The target is 2-dehydro-3-deoxyphosphogluconate aldolase from Atopobiaceae.

Target sequence: MAATEEDPKKALGLRLAHVGINGGTPENAEKITKQLGTLLGLGTTELAPSYFVDTYIEIMKGAGRGEKGHIGFHVDDIDAAQKWFEDRGFEFNEESRAKFPDGSTHLIYFKDEIGGFSIHLTVDE

Starting nanobody, numbered sequentially along its chain: QVQLQESGGGLVQAGGSLRLSCAASGNTRNFYDVGWYRQAPGKEREFVAAILGDGSTYYADSVKGRFTISRDNAKNTVYLQMNSLKPEDTAVYYCASGRLRYWGQGTQVTVSS

Computed backbone of the complex, before any changes:
Amino acid sequence: MAATEEDPKKALGLRLAHVGINGGTPENAEKITKQLGTLLGLGTTELAPSYFVDTYIEIMKGAGRGEKGHIGFHVDDIDAAQKWFEDRGFEFNEESRAKFPDGSTHLIYFKDEIGGFSIHLTVDE
Amino acid sequence: QVQLQESGGGLVQAGGSLRLSCAASGNTRNFYDVGWYRQAPGKEREFVAAILGDGSTYYADSVKGRFTISRDNAKNTVYLQMNSLKPEDTAVYYCASGRLRYWGQGTQVTVSS
Repeated sequence: MAATEEDPKKALGLRLAHVGINGGTPENAEKITKQLGTLLGLGTTELAPSYFVDTYIEIMKGAGRGEKGHIGFHVDDIDAAQKWFEDRGFEFNEESRAKFPDGSTHLIYFKDEIGGFSIHLTVDE
Repeated sequence: QVQLQESGGGLVQAGGSLRLSCAASGNTRNFYDVGWYRQAPGKEREFVAAILGDGSTYYADSVKGRFTISRDNAKNTVYLQMNSLKPEDTAVYYCASGRLRYWGQGTQVTVSS
């Protein structure tokens, strides 16, 4: 059917990249990180603002974007994906645009939260 | 993969200043969030400062107000300006990126009293 031929999983490479959890405090963030790392059998990394469980889950040491956290979706080409969503009436938070050193976009958030989560696109896997 | 090269270390008297550089080559997409770490003999490596791709900066309490991290994306380089140096700042300084997957070889900073 013509209306379904533009599947975003195929057209954009759309897939889940990672989920962000607001730890609230460094102590709670560390607790959550250890629990998830143990549960899933995955390695963890401590960074200045957050922890990661593998590449899947970021745990913020304080508050992060979004009331409950954030959800990142991979796309192959952010500029093309941004246009695809804008053509469908969705807006982005341009202030949130993060860039690689070469000036290309690493990630960008949608303007509105959904279900208490801030949503972003990224080229991260 | 990204390759990181530190420079700018040396010997300086207490109260002096040094500016460290971390230059990146190769896949600079792995040079998005960059941190400085240091290790003194017989001690564990410790966090010093970080600059994220969005421009946010973070500092260890022991260096706040004395050290400033910055970046020049045109040169693929991150800097650590170290002022009011103390003997306690003596260490090998490393830059790291890629969520700590990539490290430079380090540069020695020695602060004499």

Every structure here, and every gain, loss or lack of change in binding, is a computational estimate rather than a measurement.

What does Asp33→Tyr, in the nanobody's CDR1, do to the starting design?

Predicted affinity rises. Asp33 has no consistent contact with the target, whereas Tyr33 rests against target Leu47, Ala48 and Pro49 and hydrogen-bonds to the Ala48 backbone. A ring tipped with a hydroxyl plausibly suits these nonpolar side chains and their exposed backbone. Although binder Arg99 loses touch with target Leu47, this variant becomes the template, the design on which further mutations are made.

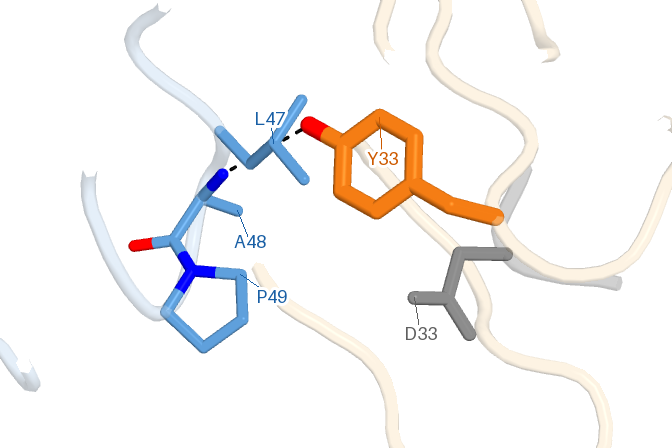
Asp33→Tyr, with the old side chain in gray, the new one in orange and target Leu47, Ala48 and Pro49 in blue. Only one of the repeated predictions is pictured each time, with dashes for its possible hydrogen bonds; the text goes by what most predictions agree on, which may be fewer bonds.

How does the template respond to Tyr58→Phe in CDR2?

Computed binding is essentially unchanged. Phenylalanine lies against target Ala48 and Pro49 just as tyrosine does, which suggests that the ring supplies the contact and the hydroxyl adds little. The template keeps Tyr58.

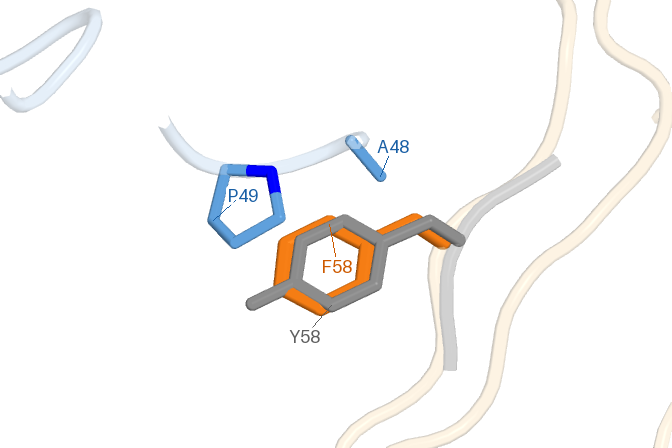
Tyr58→Phe beside target Ala48 and Pro49.

What happens with Tyr32→Ile and Tyr33→Thr in CDR1, together with Tyr58→Leu?

Predicted affinity falls sharply, and the variant cannot be placed reliably on the target. In the template, Tyr32 meets target Ala98, Lys99 and His106, while Tyr33 and Tyr58 cover the stretch from target Leu47 to Pro49. Smaller side chains may leave these surfaces uncovered, but the trial does not separate their effects.

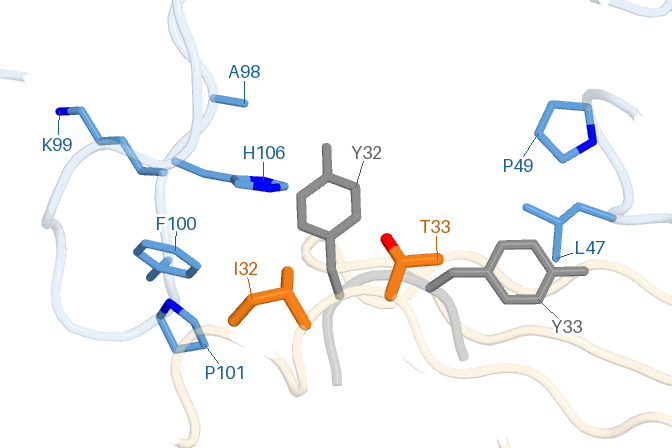
Tyr33→Thr and Tyr32→Ile, with target Leu47, Pro49, Ala98 to Pro101 and His106.

How do Phe31→Val and Tyr33→Pro in CDR1 fare alongside Tyr58→Ser?

Computed binding goes down a long way, with no dependable model of the complex. Binder Phe31 only grazes target Pro101, so removing the tyrosine rings around target Ala48 and Pro49 seems the likelier cause. Proline could also distort the binder's backbone.

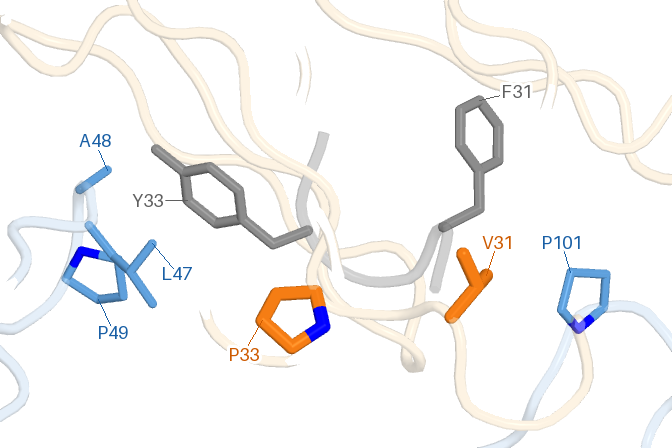
Tyr33→Pro and Phe31→Val near target Leu47, Ala48, Pro49 and Pro101.

What comes of Tyr32→Gln, Ala50→Tyr and Arg99→Asn, one in each CDR?

Predicted affinity is much lower, and the binding position becomes uncertain. The mutations remove the Tyr32 ring, along with an arginine that leans on target Phe52 and forms a salt bridge with target Asp124. They also put a bulky ring where binder Ala50 just reaches target Ala48. Lost packing and crowding could each contribute.

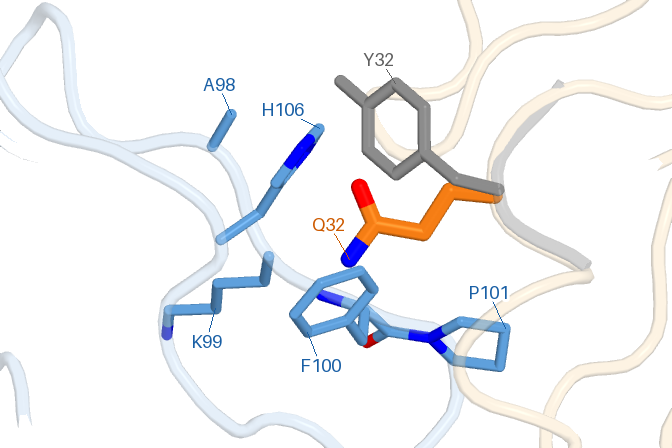
Tyr32→Gln overlaid on the earlier design's pose, with target Ala98 to Pro101 and His106.

What about Phe31→Met in CDR1, Gly53→Ser in CDR2 and Arg99→Met in CDR3?

Computed binding goes up, and all three mutations enter the template. Met31 settles against target Pro101, which Phe31 only brushes. Where Gly53 hardly meets target Lys99, Ser53 forms a backbone-to-backbone hydrogen bond with it and also hydrogen-bonds to target His106. Met99 keeps the contact with target Phe52, a natural partner for a nonpolar chain, but gives up the salt bridge to Asp124.

Elsewhere, binder Asp54 gains contact with target Ala98, and binder Tyr33 loses target Pro49. A closer fit along the target's Ala98 to Pro101 loop may explain the gain, though no single mutation can be credited.

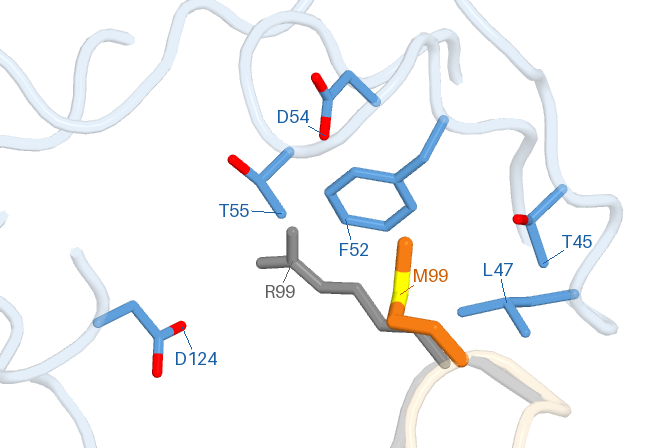
Arg99→Met among target Thr45, Leu47, Phe52, Asp54, Thr55 and Asp124.

What follows when the CDR1 neighbours change together, as Met31→Tyr, Tyr32→Pro and Tyr33→Ile?

The result is a steep fall in predicted affinity, without a trustworthy bound structure. In the template, Met31 touches target Pro101, Tyr32 now rests on His106, and Tyr33 holds Leu47 and Ala48. Proline may reshape this stretch of CDR1, and an isoleucine side chain cannot reproduce the hydrogen bond from Tyr33.

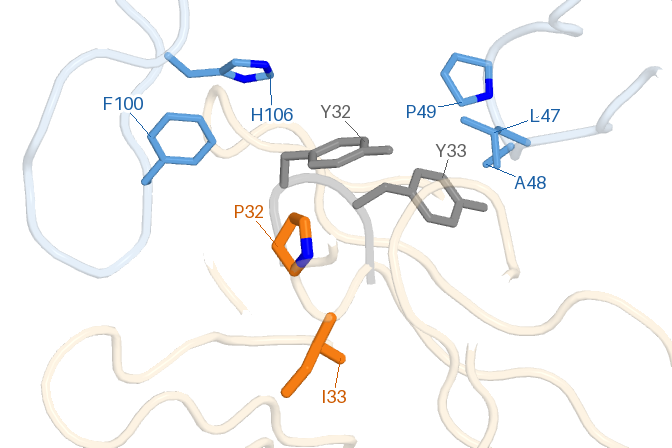
Tyr33→Ile and Tyr32→Pro placed on the earlier design's pose, with target Leu47 to Pro49, Phe100 and His106.

Where do Tyr33→Asn, Ser53→Phe and the CDR3 mutation Leu100→Met lead?

They lead to far lower predicted affinity, and no clear binding arrangement emerges. Asparagine lacks the ring that covers target Leu47, phenylalanine lacks a hydroxyl to offer target His106, and methionine replaces a branched side chain seated on target Thr45 and Leu47. Any of these could matter.

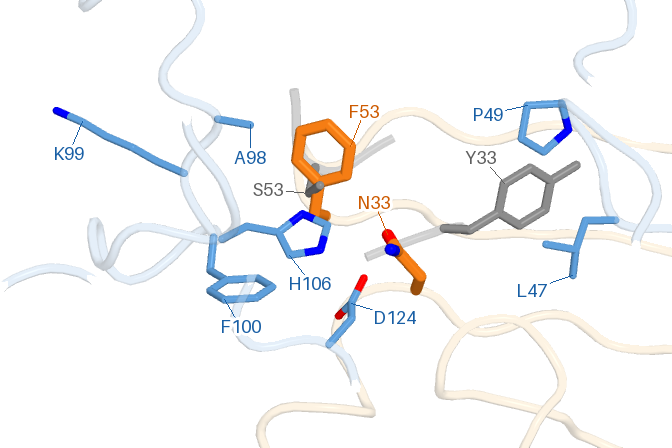
Ser53→Phe and Tyr33→Asn, with target residues including Leu47, Pro49, Lys99 and His106.

What is the effect of Tyr58→Arg alone?

Computed binding goes down heavily, and the nanobody has no reliable placement. Target Ala48 and Pro49 form a small nonpolar surface that accepts tyrosine and phenylalanine about equally. A flexible, charged arginine is probably a poor substitute for either ring.

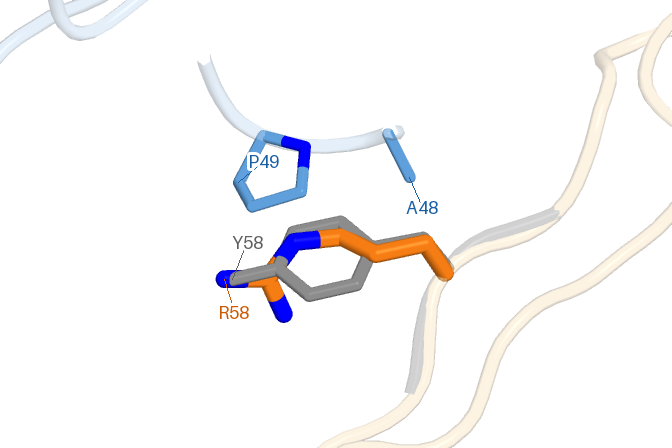
Tyr58→Arg superimposed on the earlier design's pose, next to target Ala48 and Pro49.

How does Tyr32→Glu compare with the template?

Its predicted affinity is lower. Glu32 still lies against target His106, so a lost partner does not explain the result. A broad aromatic face may simply suit the histidine better than a carboxylate, which is costly to withdraw from water.

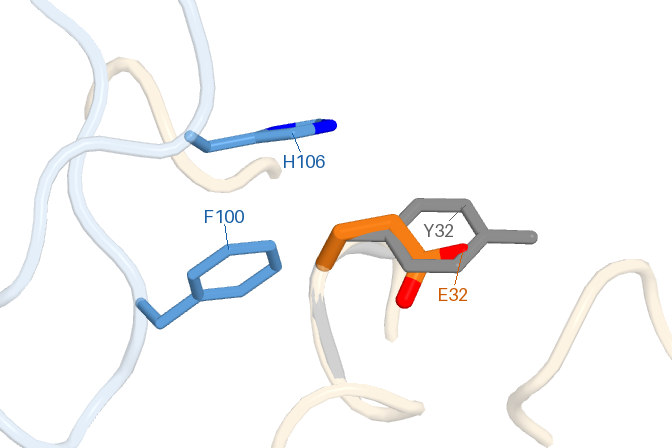
Tyr32→Glu beside target Phe100 and His106.

What does Leu100→Val do in CDR3?

Predicted affinity falls a great deal, and the nanobody shifts on the target. Val100 retains target Thr45 and Leu47 and adds Phe52 and Thr55. In the binder's framework, Tyr37 now meets target Thr45 and hydrogen-bonds to the backbone of target Glu46, which binder Phe47 also touches.

Across the interface, however, Met31 leaves target Pro101, and Ser53 loses its hydrogen bonds to target Lys99 and His106. The shorter side chain may draw the binder toward the target's strands at the expense of its loop, so new contacts need not mean a better fit.

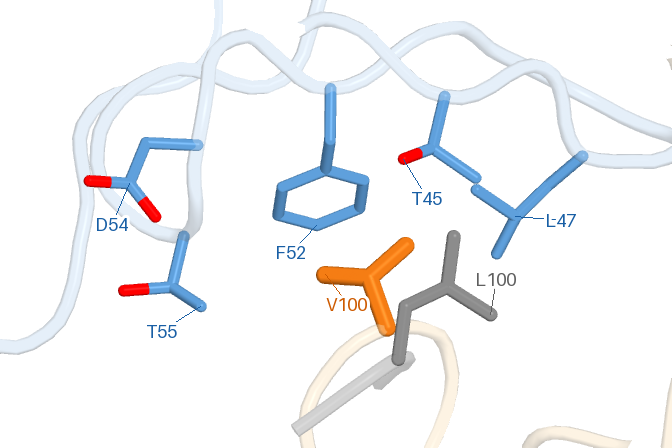
Leu100→Val, with the old binder laid onto the new pose, near target Thr45, Leu47, Phe52 and Thr55.

How does a variant with Thr28→Ile and Tyr32→Leu in CDR1, plus Tyr58→His, perform?

Computed binding goes down markedly. Ile28 lies against target Pro101 and Asp102, whereas threonine only skims Pro101. Leu32 touches target Phe100 as well as His106, and His58 stays on target Ala48 and Pro49. Binder Asp54 loses target Ala98, but the contacts do not readily explain so large a drop.

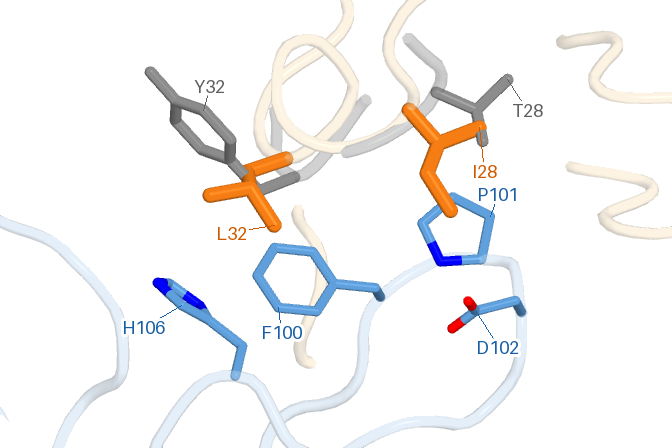
Tyr32→Leu and Thr28→Ile, with target Phe100, Pro101, Asp102 and His106.

What happens when Ala50→Gly removes a methyl group from CDR2?

Predicted affinity is far lower, and the complex cannot be modelled with confidence. Ala50 makes only glancing contact with target Ala48, which seems too little to account for this. Glycine may loosen the backbone or withdraw support from nearby binder side chains.

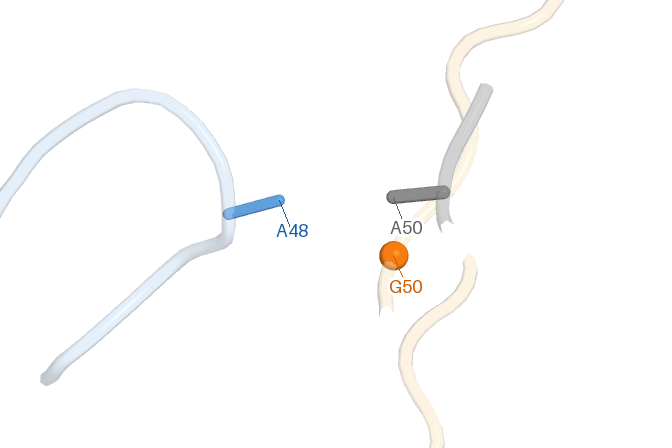
Ala50→Gly next to target Ala48.

And Tyr32→Asp, combined with Leu52→Ala and Ser53→Asn in CDR2?

Computed binding goes down steeply, leaving the bound geometry in doubt. Binder Tyr32 and Ser53 both engage target His106, so replacing them together may disrupt the fit there. Binder Leu52 scarcely reaches target Pro49, though it could help shape CDR2. Their separate shares remain unknown.

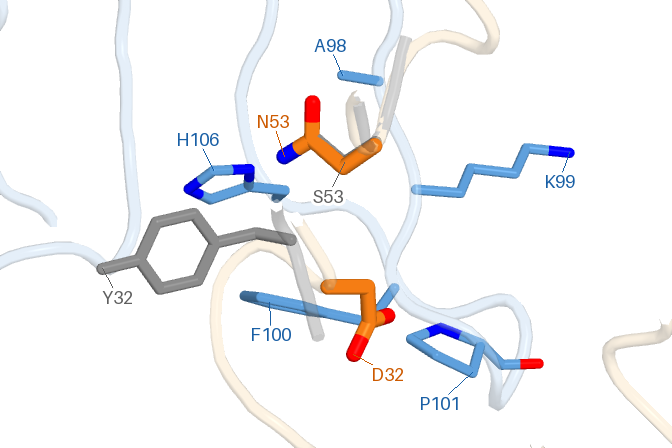
Tyr32→Asp and Ser53→Asn set on the earlier design's pose, with target Ala98 to Pro101 and His106.

What does Tyr33→Met do by itself?

It brings a large fall in predicted affinity, with no convincing placement on the target. Methionine is nonpolar enough for target Leu47 and Ala48, but it has neither a flat ring nor a hydroxyl for the Ala48 backbone. Hydrophobic character alone appears insufficient here.

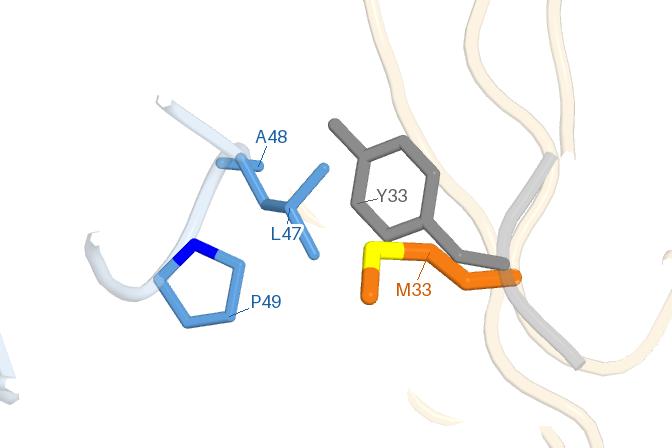
Tyr33→Met overlaid on the earlier design's pose, beside target Leu47, Ala48 and Pro49.

How does Tyr33→Trp fare?

Predicted affinity is much lower, and the model settles on no reliable complex. Tryptophan is aromatic, but it is bulkier than tyrosine and carries its hydrogen-bond donor in a different place. The site at target Leu47 and Ala48 seems to favor tyrosine's particular shape and reach.

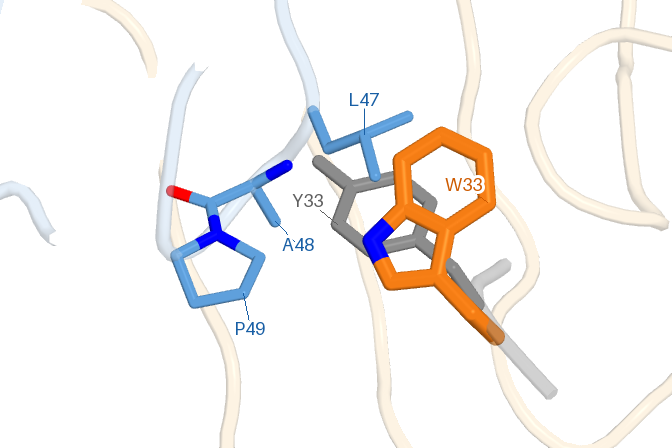
Tyr33→Trp with target Leu47, Ala48 and Pro49.

What results from reversing a CDR1 charge with Arg29→Asp?

Computed binding goes down sharply, and where the nanobody sits becomes unclear. Arg29 lies along target Phe100 and hydrogen-bonds to target Ser104. Aspartate is probably too short to do the same, and its negative charge may be unwelcome near target Asp102.

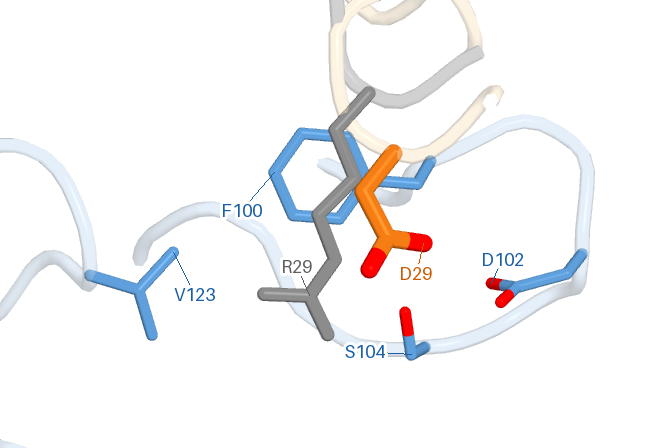
Arg29→Asp among target Phe100, Asp102, Ser104 and Val123.

What does Tyr33→Asp do in the present template?

Predicted affinity falls a long way. Restored to its starting identity, residue 33 makes no lasting contact, giving up target Leu47 and Ala48 and the hydrogen bond to the Ala48 backbone. Binder Met31 also loses target Pro101, and a new salt bridge from binder Arg29 to target Asp102 does not compensate. This supports the reading of the first trial.

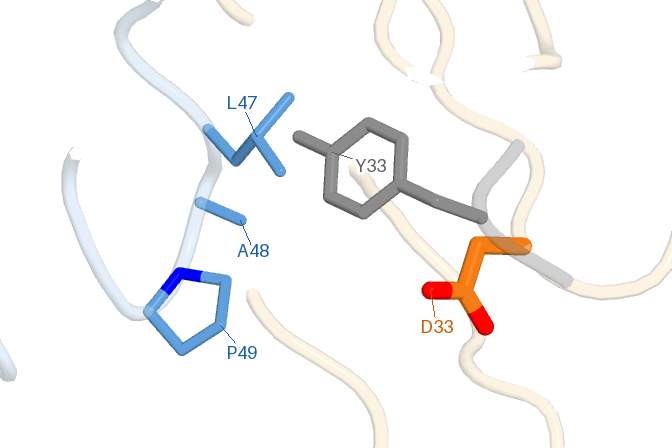
Tyr33→Asp near target Leu47, Ala48 and Pro49.

How does Ser53→Val in CDR2 turn out?

Computed binding goes down. Valine rests against target Lys99, Phe100 and Pro101, but the hydrogen bonds to Lys99 and His106 disappear. Binder Tyr33 regains target Pro49, while binder Met31 and Asp54 lose target Pro101 and Ala98, respectively. Nonpolar packing appears not to replace what the small, polar serine provides, and the template keeps Ser53.

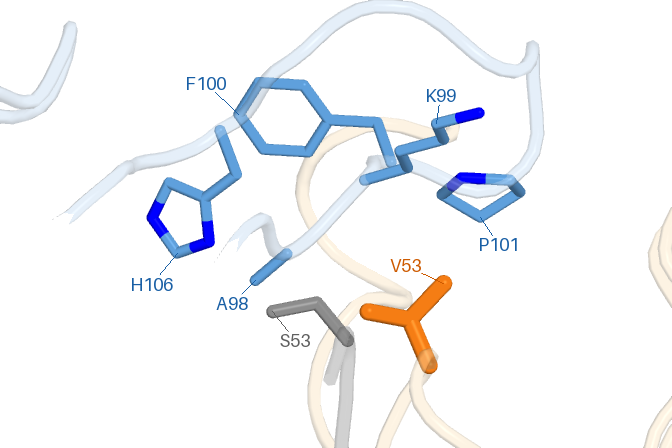
Ser53→Val with target Ala98 to Pro101 and His106.

Which design is best overall?

It is the template from the sixth trial, carrying Phe31→Met, Asp33→Tyr, Gly53→Ser and Arg99→Met. Its predicted affinity is much higher than that of the starting nanobody, and its interface is modelled with confidence.

Final sequence: QVQLQESGGGLVQAGGSLRLSCAASGNTRNMYYVGWYRQAPGKEREFVAAILSDGSTYYADSVKGRFTISRDNAKNTVYLQMNSLKPEDTAVYYCASGMLRYWGQGTQVTVSS

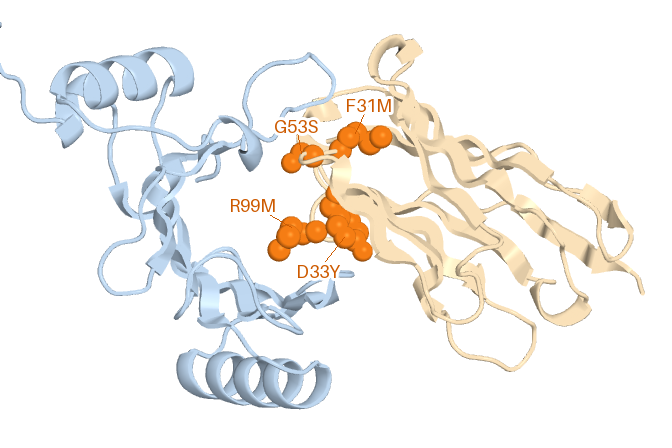
The whole final complex, with the target in pale blue, the binder in pale orange and the side chains that differ from the start as orange spheres.

What does this target want from a binder?

The predictions favor holding two patches at once. On the target's Thr45 to Phe52 stretch, they favor tyrosine at binder position 33, combining packing with a hydrogen bond to the Ala48 backbone. Around it, they prefer tyrosine or phenylalanine at 58, leucine at 100 and alanine at 50. Binder Phe47 adds contact with target Ala48, and Met99 covers target Phe52 without a salt bridge.

On the target's Ala98 to His106 loop, the favored binder has a long Arg29 reaching Phe100 and Ser104, an aromatic Tyr32 against His106, and a small, polar Ser53 bonding to Lys99 and His106. Binder Met31 and Asn73 rest on target Pro101, and binder Asp54 on target Ala98, although Met31 and Met99 are never tested alone.

The predictions argue against replacing Tyr33, even with another large nonpolar residue, and against aspartate at 29, glutamate at 32, arginine at 58 or valine at 53. They also disfavor trimming Ala50 or Leu100, and gaining contacts on one patch at the cost of hydrogen bonds on the other.